# Editing a minibinder against an anti-sigma factor antagonist

The target, a bacterial anti-sigma factor antagonist: MNLTTEQHEDVAVVRVHEARMVYPILSDFATIVTGLVQQGQRKVLIDLTPVTYLDSATIGCLMDLYRQISGAGGEVKLSGVQKRVETMLTMTGTQNFIEVHPDADSALASFGA

The starting binder, 63 residues long: SLREMLKYIKEQKKKAEKKFKKKLKKVGKKNKKEREEILEMEKEFKKLFKELIEQYEEEIKNQ

Backbone model:
Amino acid sequence: MNLTTEQHEDVAVVRVHEARMVYPILSDFATIVTGLVQQGQRKVLIDLTPVTYLDSATIGCLMDLYRQISGAGGEVKLSGVQKRVETMLTMTGTQNFIEVHPDADSALASFGA
Amino acid sequence: SLREMLKYIKEQKKKAEKKFKKKLKKVGKKNKKEREEILEMEKEFKKLFKELIEQYEEEIKNQ
């Protein structure tokens, strides 16, 4: 599996180990995200360190995760965003909803009580 | 809401279109390589916005 999930205190951390987040990898990502929501997770970190490209379906999936977690009073954050991916997030306005951090440690420290 | 997200994405699409026009105007005809890179990026974002808008429109239709 090119995706891993781990728990750091009350934060669910999803690490992407693939350079391109496109179909079919997106199917596994959507399954993990749905599971996190069903589990009642309130703090979710998506680590995109090796990722160089996202397609529109992945951006939509991130926005859907944000809507569901934020609607439950939680937080979703991204870490390790490379330049190309940062441009994609900025141009779509995704960064206005989802905080982006340089690395997972910075993101983990930023989650509220 | 889904409708608010759709409106937001459409606004971001318009903002992106303006940014590409400004980038192309600023580059002018002096640097063909940079101009080609901007045009290719514009094509990618046009496709991305089209697909995002279609996804939200379909989700709204099925809600």

Every structure and binding outcome here is computed, and none comes from an experiment.

The site is mostly helical. It offers nonpolar side chains (Ile59, Met63, Met88, Met91, Phe97), polar ones (Ser56, Thr87, Thr92, Asn96) and charges (Asp64, Arg67, Arg84), along with a loop at Gly93. The binder meets it with two helices. Each round edits the current lead, the best design so far.

## Round 1: E51G

Does predicted binding drop with E51G? No, it holds about steady.

Glu51, on the binder's second helix, hydrogen-bonds to the target's Ser56, which glycine only grazes. Contacts also shift elsewhere, but that bond appears dispensable. The starting design remains the lead.

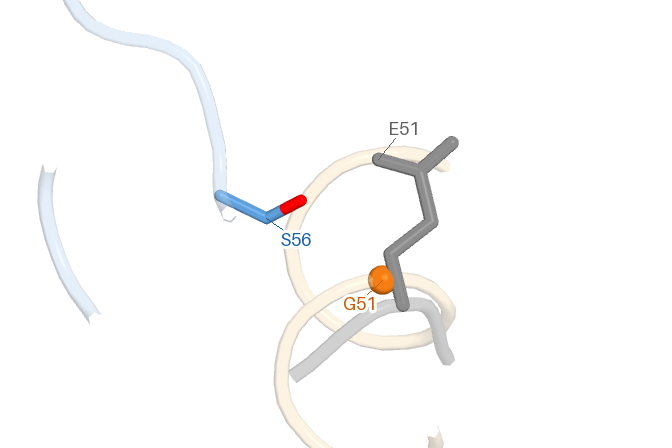
E51G beside the target's Ser56, with the old side chain gray, the new one orange and target residues blue. Each close-up shows one of several predicted models, with close polar atoms joined by dashes; the description keeps to bonds found in a majority of the models.

## Round 2: F45Y and F49L

What do F45Y and F49L do to predicted affinity? They lower it.

On the second helix, Phe45 rests against the target's Thr87, Met88 and Met91, and Phe49 against Thr92. The variant has no reliable placement. A hydroxyl may suit this largely nonpolar patch poorly, or leucine may fill too little space.

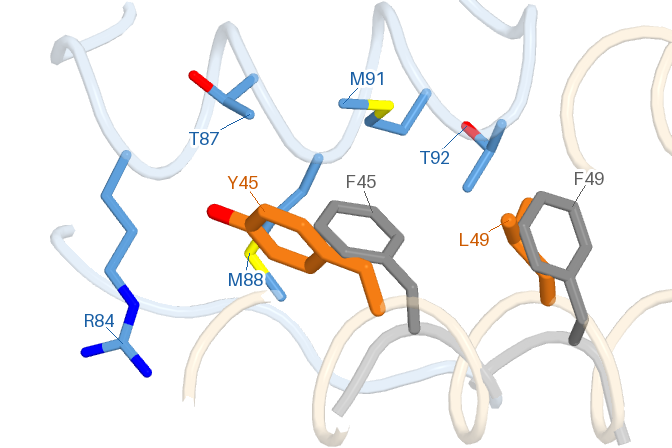
F45Y and F49L with the target's Arg84, Thr87, Met88, Met91 and Thr92.

## Round 3: E59Q

Is E59Q predicted to enhance affinity, reduce it or be neutral? It is roughly neutral.

The binder's Glu59, on the second helix, forms a salt bridge with the target's Arg67 but sits near the like-charged Asp64. Glutamine gives up the bridge and hydrogen-bonds to Asp64. Losing both an attraction and a repulsion plausibly evens out, and the lead stands.

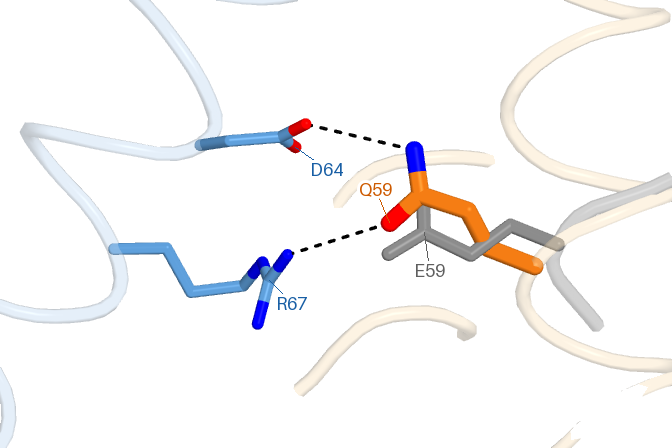
E59Q with the target's Asp64 and Arg67.

## Round 4: F20W and E44I

Does modelled binding fall with F20W and E44I? Yes, it falls.

Phe20, on the binder's first helix, leans on the target's Met91, while Glu44, on the second, pairs with Arg84. Isoleucine cannot form that salt bridge, and tryptophan adds bulk. Either could matter, since the resulting complex is too uncertain to read.

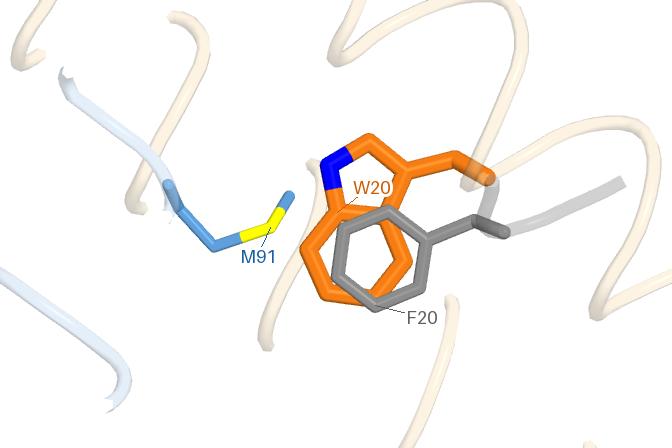
F20W beside the target's Met91.

## Round 5: Y8E and E51N

How do Y8E and E51N affect expected affinity? They reduce it.

Tyr8, on the first helix, lies against the target's Gly93 and Phe97 and hydrogen-bonds to Asn96 and the Gly93 backbone. Glutamate has neither the ring nor the donor hydroxyl. The new arrangement is unresolved, but the binder's Glu51 seemed expendable earlier, so suspicion falls on Y8E.

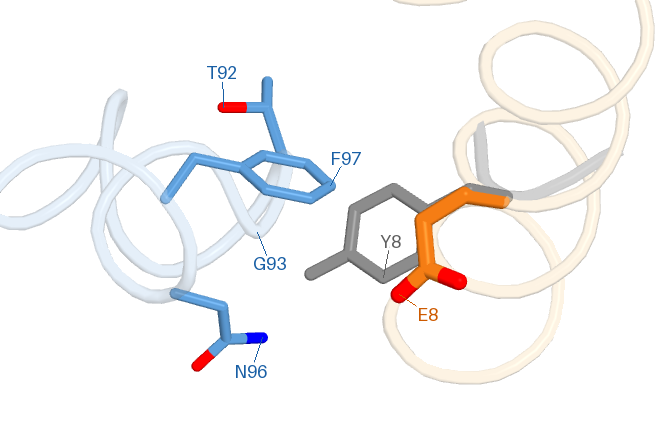
Y8E, superimposed on the earlier design's pose, with the target's Thr92, Gly93, Asn96 and Phe97.

## Round 6: E44H and Y56E

How should we class the predicted effect of E44H with Y56E? As strongly affinity-reducing.

Histidine removes the binder's charge partner for Arg84. Further along the second helix, Tyr56 covers the target's Met63, and glutamate would put a charge by that greasy side chain, near the acidic Asp64. Both are plausible costs, though no dependable structure emerges.

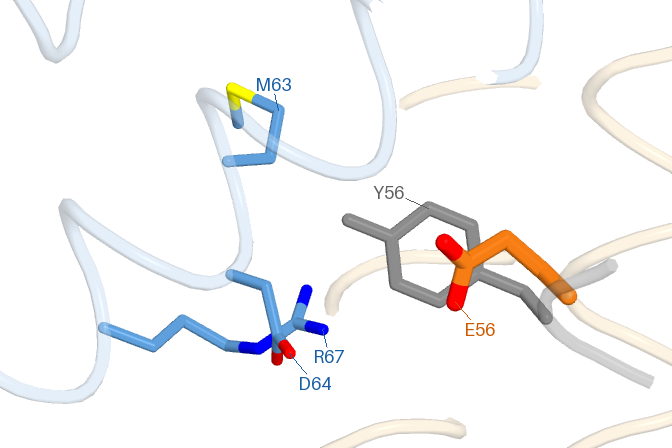
Y56E with the target's Met63, Asp64 and Arg67.

## Round 7: F20M and L52T

Does computed binding drop with F20M and L52T? Yes, steeply.

The binder's Phe20 touches the target's Met91, and Leu52, on the second helix, meets Ile59. Methionine stays nonpolar, whereas threonine is shorter, more polar and less comfortable in a helix. That makes L52T the likelier cause, although the variant's position on the target is uncertain.

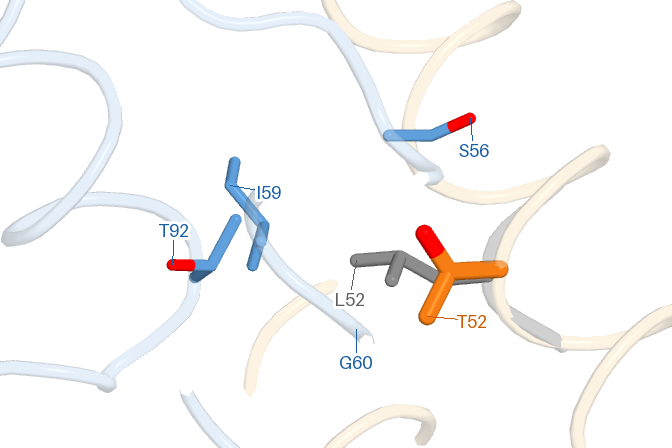
L52T, overlaid on the earlier design's pose, with the target's Ser56, Ile59, Gly60 and Thr92.

## Round 8: M5K and L48V

What do M5K and L48V do to modelled affinity? They lower it.

Met5, on the first helix, nestles against the target's Met63 and Phe97. Leu48, on the second, contacts Ser56 and Ile59. Lysine brings charge to a nonpolar spot and valine shortens the reach, so either might loosen the packing. No trustworthy pose settles the matter.

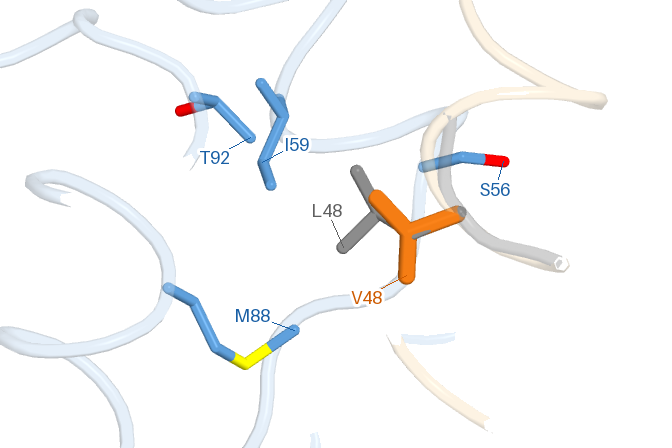
L48V, placed on the earlier design's pose, with the target's Ser56, Ile59, Met88 and Thr92.

## Round 9: K19Y and F20L

Are K19Y and F20L expected to enhance affinity, reduce it or be neutral? They are about neutral.

Both first-helix positions touch the target's Met91 before and after. Position 20 apparently needs no ring, at least with tyrosine next door. The starting design is still the lead.

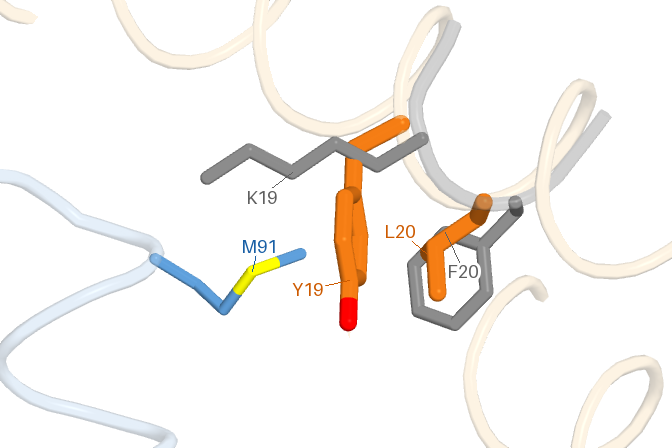
K19Y and F20L beside the target's Met91.

## Round 10: F45M

Does predicted binding drop with F45M? No, it climbs.

The binder's Met45 keeps phenylalanine's contacts with the target's Met88 and Met91 and lets go of Thr87. A flexible nonpolar chain may settle between those methionines more easily than a rigid ring. This variant becomes the current lead.

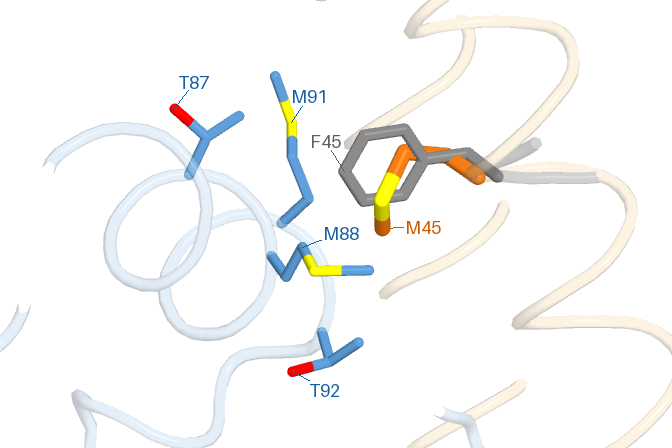
F45M with the target's Thr87, Met88, Met91 and Thr92.

## Round 11: F20W and E44R

What happens to expected affinity with F20W and E44R? It falls sharply.

The binder again offers a bulky tryptophan to the target's Met91, and now faces Arg84 with another positive charge. Repulsion replacing a salt bridge is a reasonable explanation, but the docking is unclear and tryptophan may contribute.

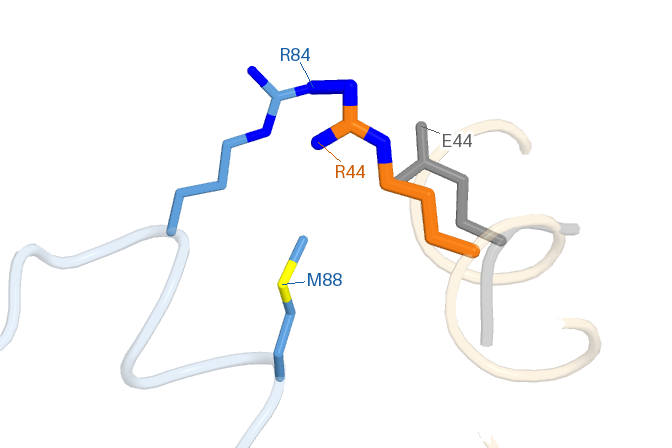
E44R with the target's Arg84 and Met88.

## Round 12: L2Y and E44D

Where do L2Y and E44D fall in predicted effect? They are affinity-enhancing.

In the lead, Leu2, at the start of the first helix, only brushes the target's Arg67. Tyrosine lightly touches both Arg67 and Asp64. The shorter Asp44 preserves the salt bridge to Arg84. Elsewhere, the binder's Leu48 gains the target's Met88, while Met5 loses Arg67 and Ile9 loses Met63. These shifts single out neither edit, and both enter the current lead.

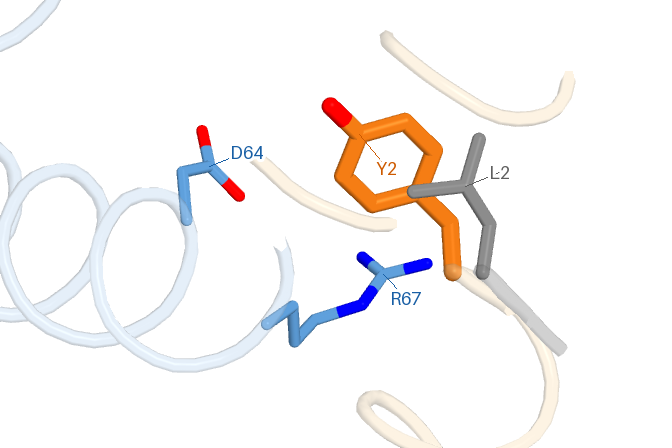
L2Y with the target's Asp64 and Arg67.

## Round 13: M41S and D44K

Does modelled binding drop with M41S and D44K? Yes, by a wide margin.

Met41, on the second helix, lies against the target's Arg84 and Thr87. Serine offers much less surface, and lysine reverses the neighbouring charge. The complex cannot be placed with confidence, but the result fits a preference for an acid opposite Arg84.

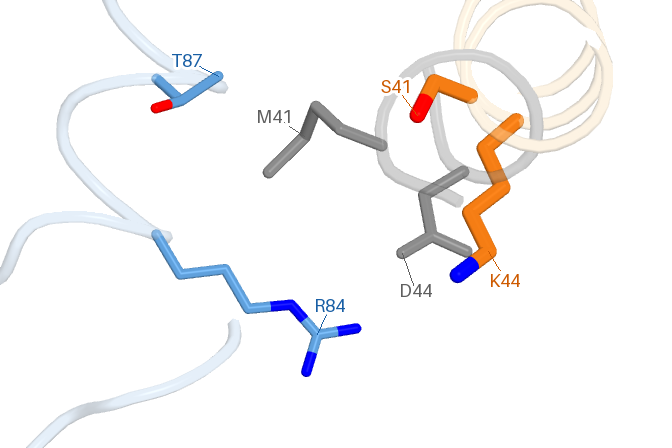
M41S and D44K with the target's Arg84 and Thr87.

## Round 14: A16F and L52I

What do A16F and L52I do to computed affinity? They cut it severely.

First-helix position 16 still touches the target's Met91, and position 52 still meets Ser56 and Ile59. The binder's Ile9 and Leu48 even gain Thr92, so the contacts do not explain the loss. Phenylalanine may crowd the site, or position 52 may dislike branching near the backbone, which isoleucine shares with threonine.

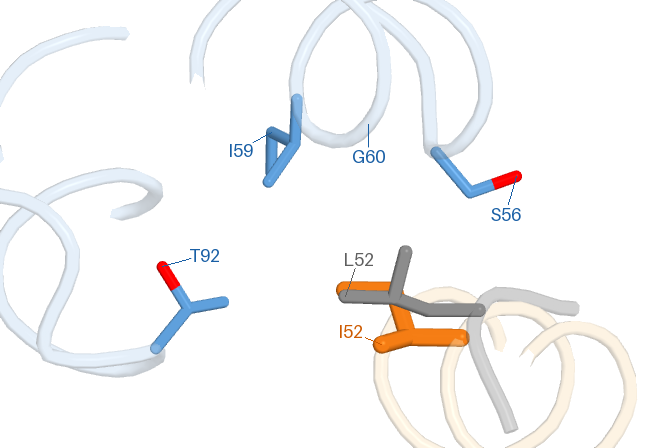
L52I with the target's Ser56, Ile59, Gly60 and Thr92.

## Round 15: F49I

How would you classify the predicted effect of F49I? It is affinity-reducing.

The binder's Phe49 sits against the target's Thr92, whereas isoleucine only skims Thr92 and Met91. The first helix gains some contacts, including a hydrogen bond from Tyr2 to Asp64, but Tyr8 loses its bonds to Gly93 and Asn96. The ring at 49 may therefore help position both helices.

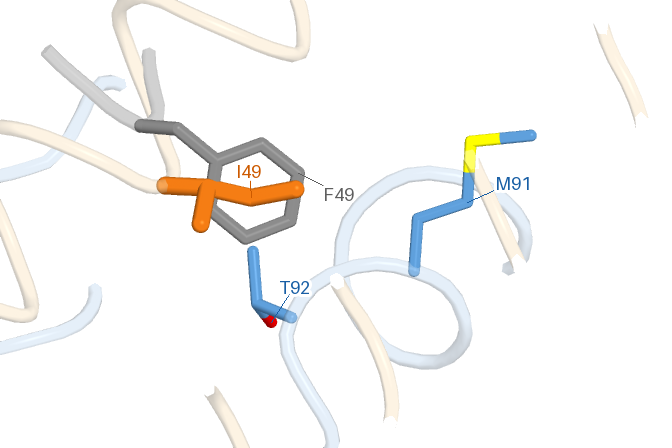
F49I with the target's Met91 and Thr92.

## Round 16: L48I and E51G

Does predicted binding drop with L48I and E51G? No, it rises.

The binder's Ile48 keeps leucine's contacts with the target's Ile59 and Met88 and adds Ser56, as Gly51 gives up the hydrogen bond to that serine. The binder's Ile9 also gains Thr92. E51G alone was neutral in an earlier background, which hints that isoleucine's shape helps, though the edits may cooperate. Both are carried forward.

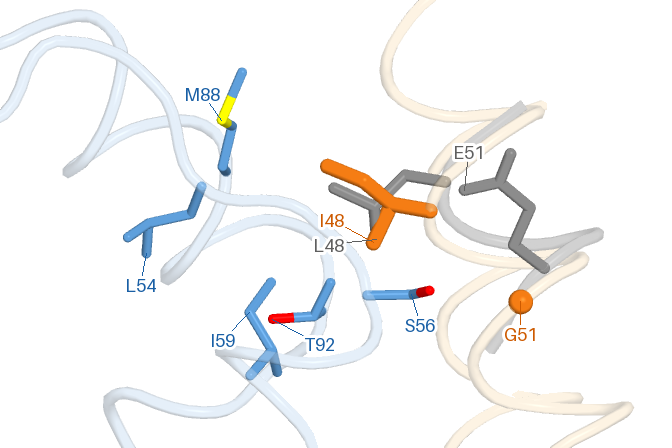
L48I and E51G with the target's Leu54, Ser56, Ile59, Met88 and Thr92.

## What this target wants

The best design overall: SYREMLKYIKEQKKKAEKKFKKKLKKVGKKNKKEREEILEMEKDMKKIFKGLIEQYEEEIKNQ

It carries L2Y, E44D, F45M, L48I and E51G, and is predicted to bind far better than the start, with a confidently modelled interface.

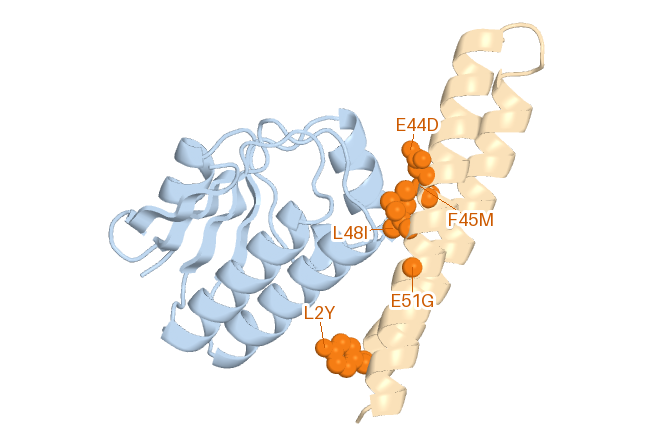
The final complex, with the target pale blue, the binder pale orange and side chains that differ from the start as orange spheres.

The predictions favor a well-fitted nonpolar face on the binder's second helix: flexible Met45 against the target's Met88 and Met91, Ile48 and Leu52 against Ser56 and Ile59, and aromatic Phe49 on Thr92. Beside these, they favor an acid at 44 facing Arg84, with Met41 packed alongside.

On the first helix, the preferred design keeps Met5 on the target's Met63 and Tyr8 bonded to Gly93 and Asn96. Its Ile9 and Gln12 touch Thr92, Phe20 meets Met91, and Tyr2 now hydrogen-bonds to Arg67. Binder positions 51 and 59 appear more forgiving.

The predictions disfavor losing the ring at 49. With less certainty, because those edits came in pairs, they also warn against a non-acidic residue at 44, charges at 5, 8 or 56, smaller side chains at 41 or 48, extra bulk at 16 or 20, and threonine or isoleucine at 52.